The binder covers a surface of a SnoaL-like domain-containing protein formed by an N-terminal helix, the neighboring strands and the C-terminal tail.

Target sequence: MGESENRAVIERLVQCLNDKRTEVMDDLFHEDAVMDWPQSGEQVIGAVNRRAIYGAFPGLPTITPRRMLSAGDLVTLEATLDYDGPVYRSVFIFELRDGRIARETAYWAEPFEAPDWRAAWVKVDPA

Starting nanobody, numbered sequentially along its chain: DVQLQASGGGSVQAGGSLRLSCVASQNLGDNVSMGWYRQVPGSQRERVALIWSSLKFYAGSVEGRFTISRDNAKNSIYLQMNNLKPEDSAVYYCRAIRDRAYWGQGTQVTVSS

This is the structural model for those sequences.
Amino acid sequence: MGESENRAVIERLVQCLNDKRTEVMDDLFHEDAVMDWPQSGEQVIGAVNRRAIYGAFPGLPTITPRRMLSAGDLVTLEATLDYDGPVYRSVFIFELRDGRIARETAYWAEPFEAPDWRAAWVKVDPA
Amino acid sequence: DVQLQASGGGSVQAGGSLRLSCVASQNLGDNVSMGWYRQVPGSQRERVALIWSSLKFYAGSVEGRFTISRDNAKNSIYLQMNNLKPEDSAVYYCRAIRDRAYWGQGTQVTVSS
Repeated sequence: MGESENRAVIERLVQCLNDKRTEVMDDLFHEDAVMDWPQSGEQVIGAVNRRAIYGAFPGLPTITPRRMLSAGDLVTLEATLDYDGPVYRSVFIFELRDGRIARETAYWAEPFEAPDWRAAWVKVDPA
Repeated sequence: DVQLQASGGGSVQAGGSLRLSCVASQNLGDNVSMGWYRQVPGSQRERVALIWSSLKFYAGSVEGRFTISRDNAKNSIYLQMNNLKPEDSAVYYCRAIRDRAYWGQGTQVTVSS
């Protein structure tokens, strides 16, 4: 019950972002939810700042989910984010409380070509 | 290990329809990303449609014409392709991502003018 509903919240978030319908996504977050961006050291605290960021963002990405895992109130999502030019392999860590997002931690990694030096020991799958 | 079997390709005239099927060797569940990709010789493989849980995503070039669906009882996804155009001609592959990406063998779709 709780895990299934938590996954549904994240599924809805992805849909809203891909549909560019940011006006309805606030219901998915707590008013005091934090978006944590460790790569830059930035935190977006609370709904006012979150809405301002989404309203000012010049281009929301197209999000292609790769894999979602859940355990209790923790949900992780691996995805490819396409910013209409730059493409990132991203990981999101969501902590939910009472069926709403309390914290989102996000990482954006630049993809790179598989190096030749370890080719004998890996399989390479197309993106 | 997951095996995917794609089928349903063929030749049609422009404006026609085809339905592709992809059967997985085991039940993958709704939270596994599954989809259809296509490739013409000399080009990169491009995503056509994706289904993840109840959500469906389409490339802009096929939106409104193609429909992806899932039947979990049959471990299958489908791609209904309507109003086909010559530029839809390609080899179509199904893909599932669980622990890693799994690909089916391609099925050729050829749309003539």

All structures and binding effects here are computed, not measured. The starting nanobody, the first lead, sets CDR2 against the helix and strands, and CDR3 against a strand and the tail.

## Design 1

N31S/F57T/I97A shrinks three binder residues: Asn31 grazes target Arg7 and Met68, Phe57 rests on target Val14 and Pro65, and Ile97 meets target Arg66. The design ranks far lower and has no reliable pose. Lost hydrophobic surface may be responsible, though no mutation is isolated.

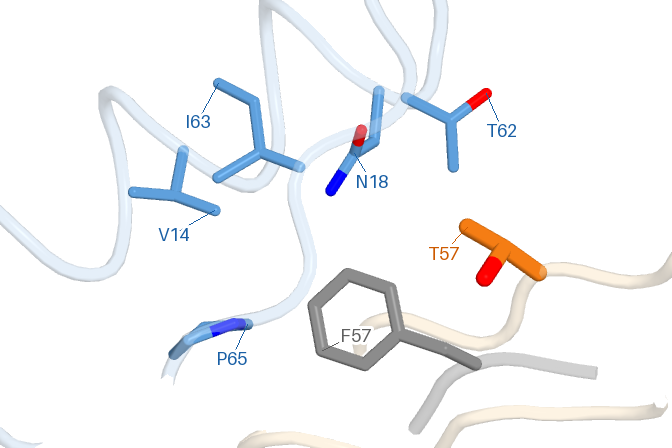
F57T is shown with the old side chain gray, the new one orange, and target residues including Val14 and Pro65 blue. Here and below, any dashes link polar atoms that lie close in one sampled model; the text counts only contacts that most of the models share.

## Design 2

F57L/R98H/D99N replaces the same ring with leucine and alters binder Arg98 and Asp99, which only brush target Arg67. This is a poorer predicted binder. Its placement is uncertain, so contacts cannot say which mutation matters.

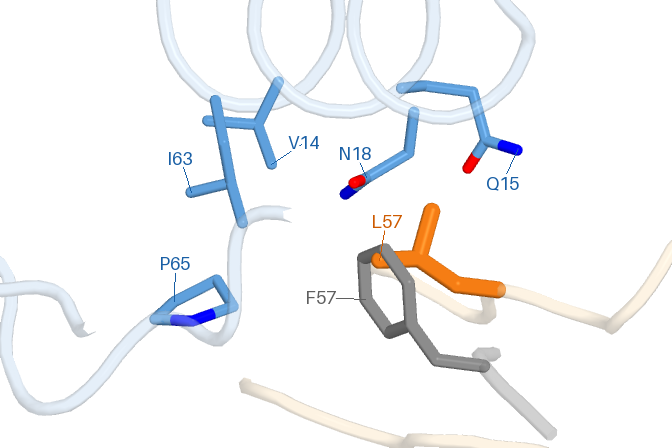
F57L appears beside target Val14, Gln15 and Pro65.

## Design 3

W52L changes the CDR2 tryptophan lying across target Glu11, Val14, Pro65, Met68 and Leu77. It is predicted to weaken binding greatly, and no dependable pose emerges. Leucine is probably too small to span this largely nonpolar patch between helix and strands.

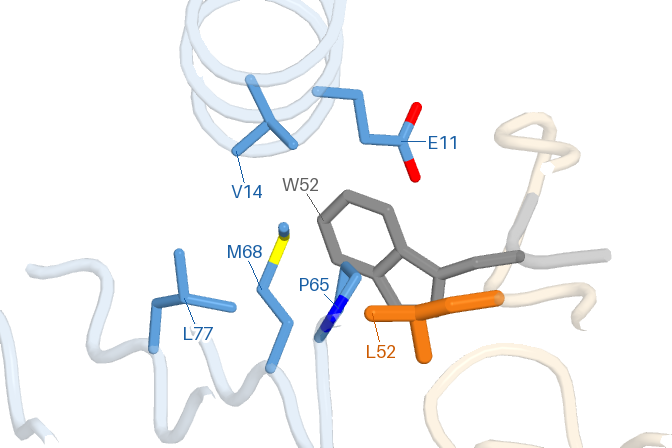
W52L is shown among target Val14, Pro65, Met68 and Leu77.

## Design 4

S53R/R98G replaces binder Ser53, hydrogen-bonded to target Glu11, and Arg98, at the fringe of target Arg67. The design ranks higher and becomes the current lead.

In a shifted pose, Arg53 forms a salt bridge with target Glu11 and leans on Met68, despite the target's nearby Arg7. The Gly98 backbone hydrogen-bonds to target Arg66, and binder Leu50 reaches target Thr64. Charge pairing, glycine's backbone freedom or both could explain the gain.

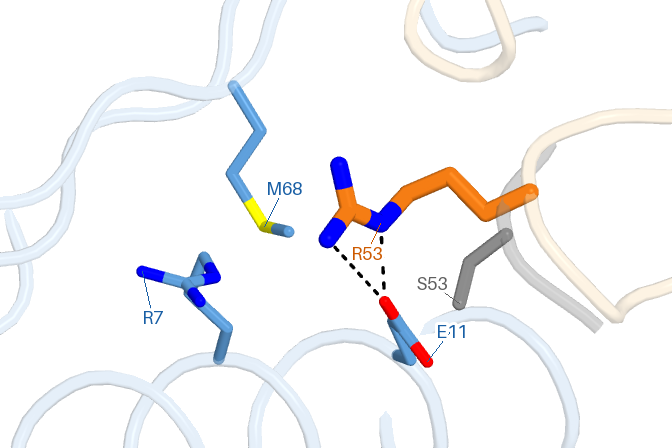
S53R appears with target Arg7, Glu11 and Met68.

## Design 5

I97V/D99N/R100G alters CDR3, where Ile97 and the Asp99 backbone contact target Arg66, and Arg100 pairs with target Asp125 beside Lys123. Predicted binding is essentially unchanged, so the current lead stays.

Val97 still meets target Arg66, but the salt bridge and the backbone bonds from binder positions 98 and 99 disappear. Relief of repulsion from target Lys123 may offset these losses.

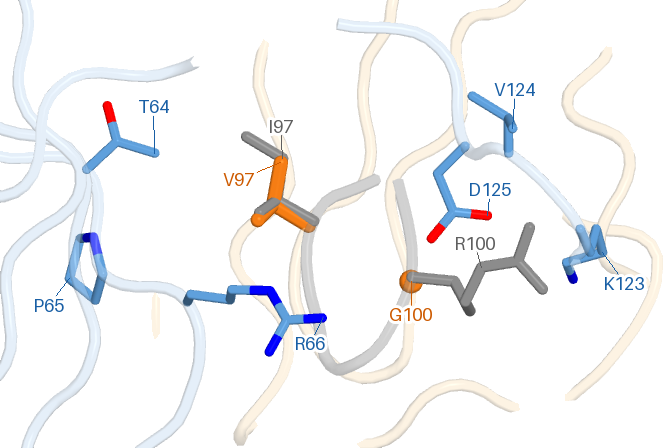
R100G and I97V are shown near target Arg66, Lys123 and Asp125.

## Design 6

N31Y/L55V/R100L changes binder Asn31, now bonded to the target's Met68 backbone; Leu55, against target Glu11 and Gln15; and Arg100, the partner of target Asp125. The combination is computed to be highly unfavorable. Without a trustworthy pose, the cause remains open.

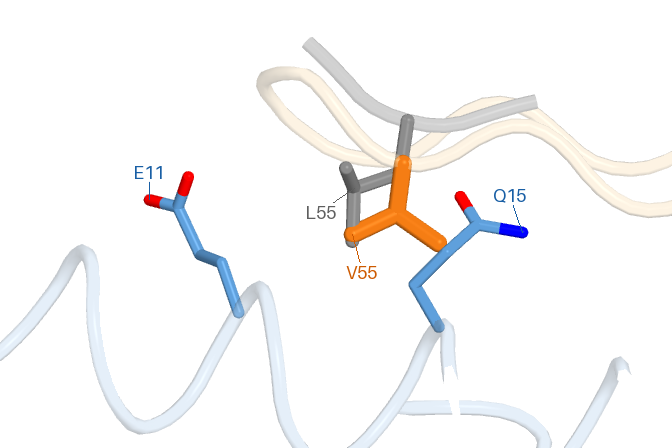
L55V appears beside target Glu11 and Gln15.

## Design 7

F57Y adds a hydroxyl to the binder ring now resting on target Gln15 and Asn18. The result is inferior by the score. Tyr57 lies against target Asn18 and Thr62, binder Leu55 trades target Glu11 for Val14, and binder Ser54 gains hydrogen bonds to Glu11. These mixed changes do not explain the decline.

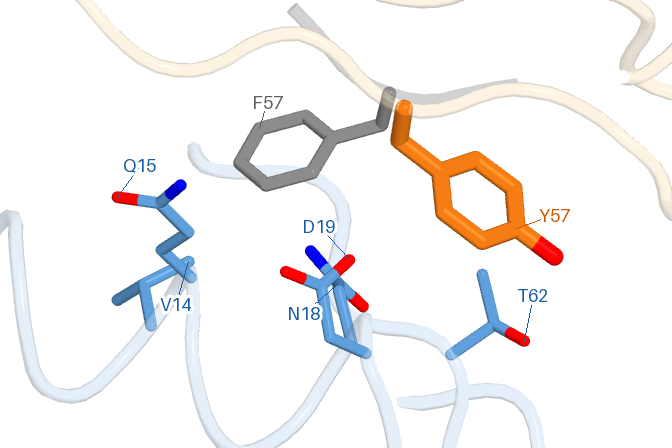
F57Y is shown with target Gln15, Asn18 and Thr62.

## Design 8

A101G removes the methyl of binder Ala101, which sits against target Asp125 and makes a backbone hydrogen bond to it. The design ranks much lower. Gly101 only skims target Asp125 and Pro126, suggesting that a side chain here helps hold CDR3 against the tail.

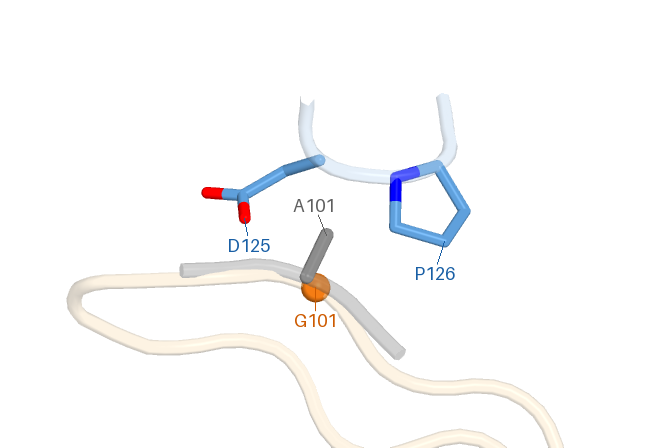
A101G appears next to target Asp125 and Pro126.

## Design 9

L50Y enlarges a CDR2 residue that touches target Thr64. It is predicted to strengthen binding and joins the current lead.

Tyr50 covers target Thr64 and Pro65 and hydrogen-bonds to Asn18 and the Ile63 backbone. Binder Arg47 exchanges its strand hydrogen bonds for a salt bridge with target Asp82. A ring with a polar tip probably suits this spot because it engages strand and helix together.

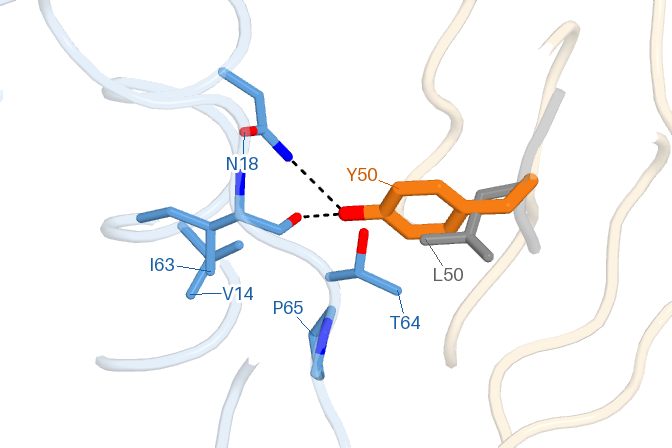
L50Y is shown among target Asn18, Ile63, Thr64 and Pro65.

## Design 10

W52L/R53D replaces the binder's tryptophan over target Pro65, Met68 and Leu77, and its arginine paired with target Glu11. This is a far poorer predicted binder, with no settled pose. W52L was already costly alone, and Asp53 may add repulsion from target Glu11.

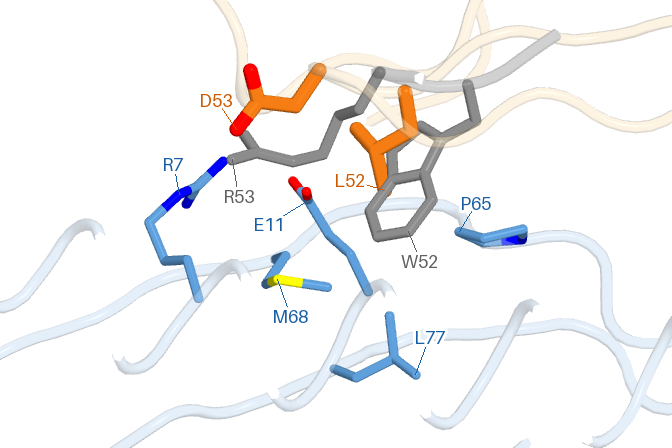
W52L and R53D appear with target Arg7, Glu11 and Met68.

## Design 11

N31S/R100D/A101I changes binder Asn31, now loosely near target Arg66 and Met68; Arg100, paired with target Asp125; and Ala101, now just grazing the tail. The design is markedly inferior by the score.

Asp100 pairs with target Lys123 and Ile101 contacts target Arg66 and Asp125, but binder Arg47, Lys56 and Phe57 lose contacts with target Asp82, Gln15 and Asn18, respectively. Those distant losses may outweigh the local gains.

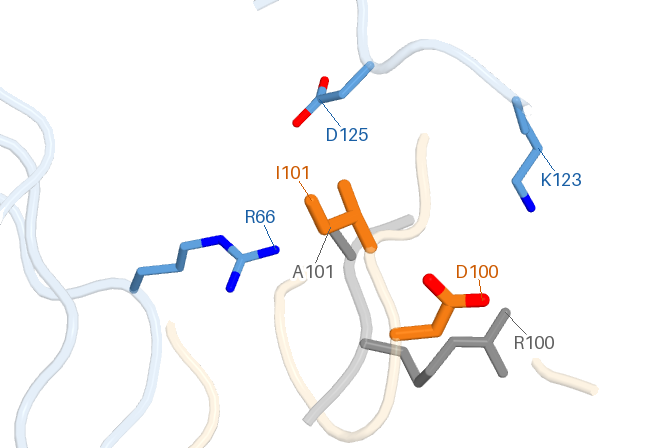
R100D and A101I are shown near target Arg66, Lys123 and Asp125, with the old binder laid onto the new pose.

## Design 12

L55V shortens binder Leu55, which lies on target Val14 and Gln15 and bonds through its backbone to Glu11. The mutation is computed to be favorable and is kept.

Val55 fits against all three helix residues, and binder Arg95 gains a hydrogen bond to the target's Pro126 backbone. A compact, branched side chain seems to suit the helix. Its presence in design 6 shows how companion mutations or a different lead can mask a useful change.

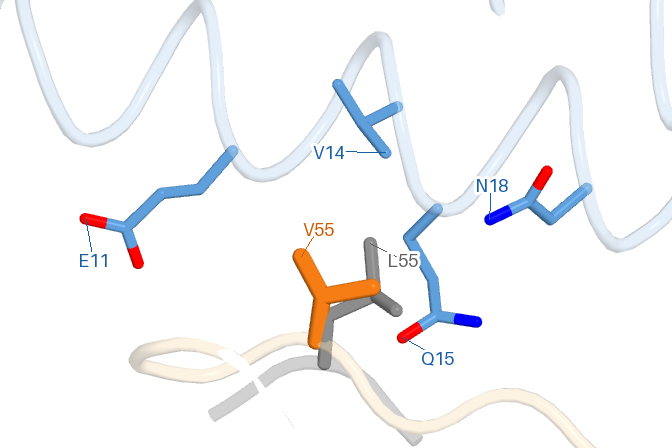
L55V appears against target Glu11, Val14 and Gln15.

## Design 13

Y50L/V55T removes the binder tyrosine linking target Asn18 to the strand and puts a hydroxyl where Val55 meets the helix. Binding is predicted to weaken sharply.

Leu50 retains only target Thr64, Thr55 loses target Val14, and binder Arg47 gives up its salt bridge. Undoing L50Y probably contributes, while threonine's share is unresolved.

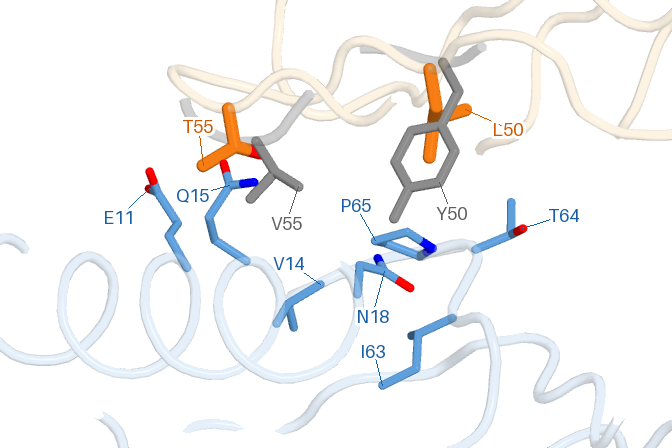
Y50L and V55T are shown with target Val14, Asn18 and Thr64.

## Design 14

W52T puts a small polar residue in place of the binder ring covering target Glu11, Pro65, Met68 and Leu77. The design ranks far lower and cannot be placed reliably. As with leucine, the likely problem is insufficient reach across the patch.

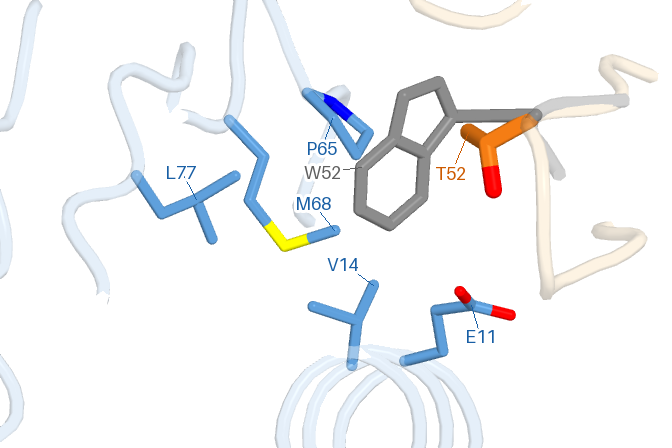
W52T, laid onto the earlier design's pose, appears among target Pro65, Met68 and Leu77.

## Design 15

S33T/F57Y/D99E changes binder Ser33, bonded to the target's Pro65 backbone; Phe57, on target Asn18 and Thr62; and Asp99, whose backbone bonds to target Arg66. This is a better predicted binder, and all three mutations enter the current lead.

Those contacts persist, Glu99 adds a salt bridge to target Arg67, and binder Trp52 regains target Val14. Glutamate's extra length is a plausible reason, but it is not isolated, and F57Y alone ranked lower in an earlier lead.

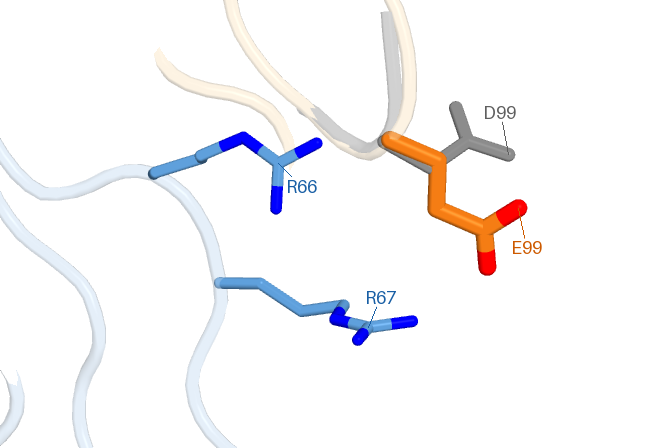
D99E is shown beside target Arg66 and Arg67.

## Design 16

V55A trims the binder valine nestled against target Glu11, Val14 and Gln15. It is computed to be unfavorable. Ala55 reaches only Gln15, and binder Glu63 comes near the like-charged target Asp19. Reduced helix coverage is the likely cost.

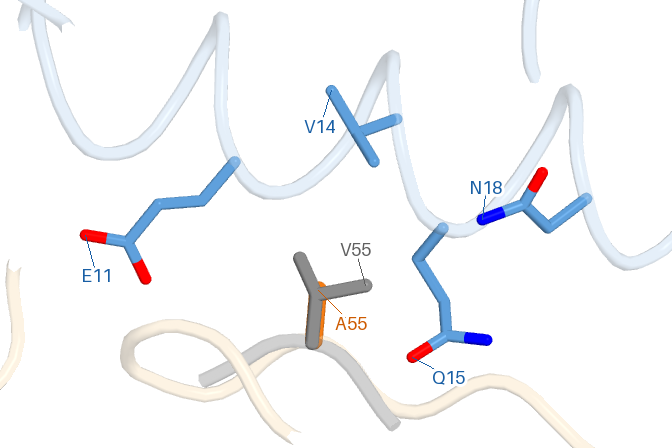
V55A appears with target Glu11, Val14 and Gln15.

## Design 17

Y50E/S54E/V55K introduces charges into CDR2, where Tyr50 bonds to target Asn18 and Ile63, Ser54 bonds to target Glu11, and Val55 covers target Val14. The design is far inferior by the score and lacks a credible pose. Burying charge, or placing Glu54 beside target Glu11, could be responsible.

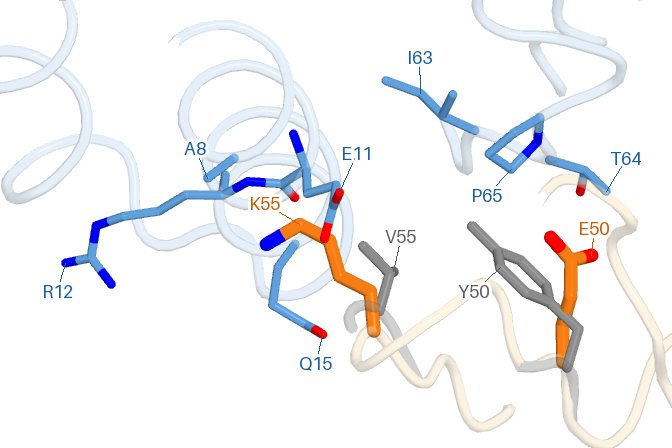
Y50E and V55K, laid onto the earlier design's pose, are shown near target Glu11, Gln15 and Thr64.

## Design 18

N31L/W52F/A101S alters binder Asn31, bonded to the target's Met68 backbone; Trp52, spanning helix and strands; and Ala101, against target Asp125. It ranks lower than the current lead.

Leu31 loses the hydrogen bond and Phe52 reaches only target Pro65 and Met68, whereas Ser101 preserves alanine's contacts. That points tentatively to the first two mutations.

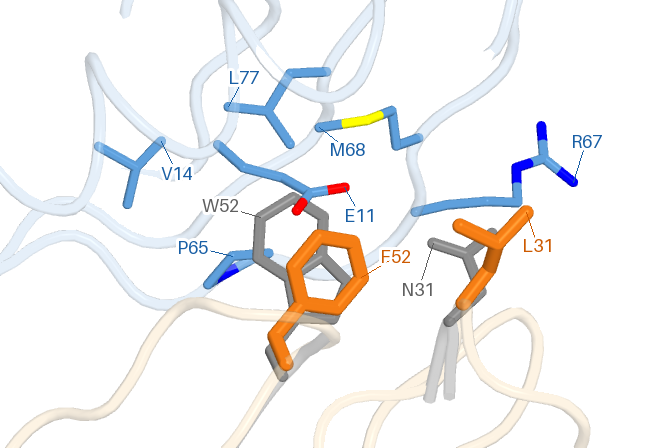
W52F and N31L appear among target Val14, Pro65, Met68 and Leu77.

## Design 19

Y50R replaces the binder tyrosine that lies along target Ile63, Thr64 and Pro65 and bonds to Asn18. It is predicted to weaken binding substantially, leaving the pose undetermined. A flexible, charged chain probably cannot reproduce the ring's fit.

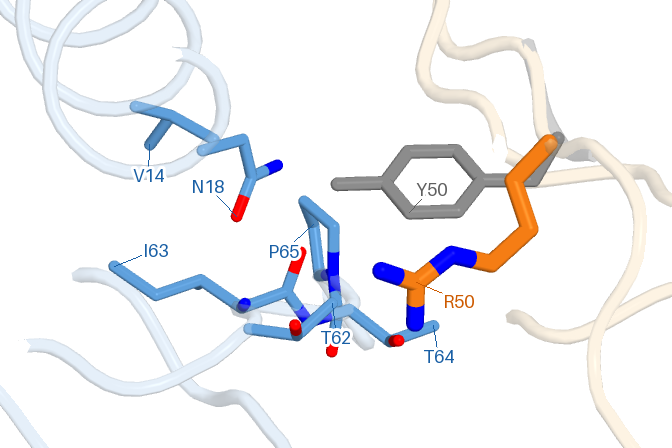
Y50R, laid onto the earlier design's pose, is shown with target Asn18, Ile63, Thr64 and Pro65.

## What the predictions favor

Design 15 is the overall best, carrying S33T/L50Y/S53R/L55V/F57Y/R98G/D99E. It ranks far higher than the start and has a confidently modelled interface.

Final sequence: DVQLQASGGGSVQAGGSLRLSCVASQNLGDNVTMGWYRQVPGSQRERVAYIWRSVKYYAGSVEGRFTISRDNAKNSIYLQMNNLKPEDSAVYYCRAIGERAYWGQGTQVTVSS

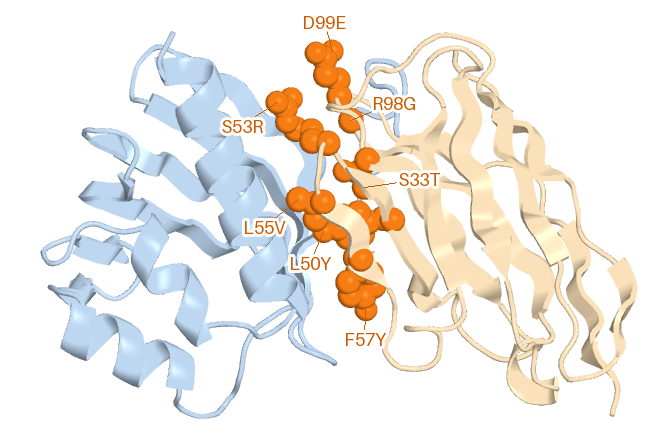
The whole complex shows the target in pale blue, the binder in pale orange, and side chains that differ from the start as orange spheres.

The predictions favor an interface centered on CDR2. The clearest preferences are binder Trp52 for its broad ring over the nonpolar patch, Tyr50 for strand coverage and hydrogen bonding, and Val55 for a compact hydrophobic fit on the helix. In CDR3, alanine is preferred to glycine at position 101.

Around this core, the favored design pairs binder Arg53, Glu99 and Arg47 with target Glu11, Arg67 and Asp82, respectively, and sets the binder's Gly98 backbone against target Arg66, although none of these is tested alone. Binder Arg100 appears dispensable in at least one combination. Every lead keeps an aromatic ring at position 57.

The predictions argue against shrinking binder Trp52 or Val55, replacing Tyr50 with a charged residue, and adding several charges at once to the closely fitted face of CDR2.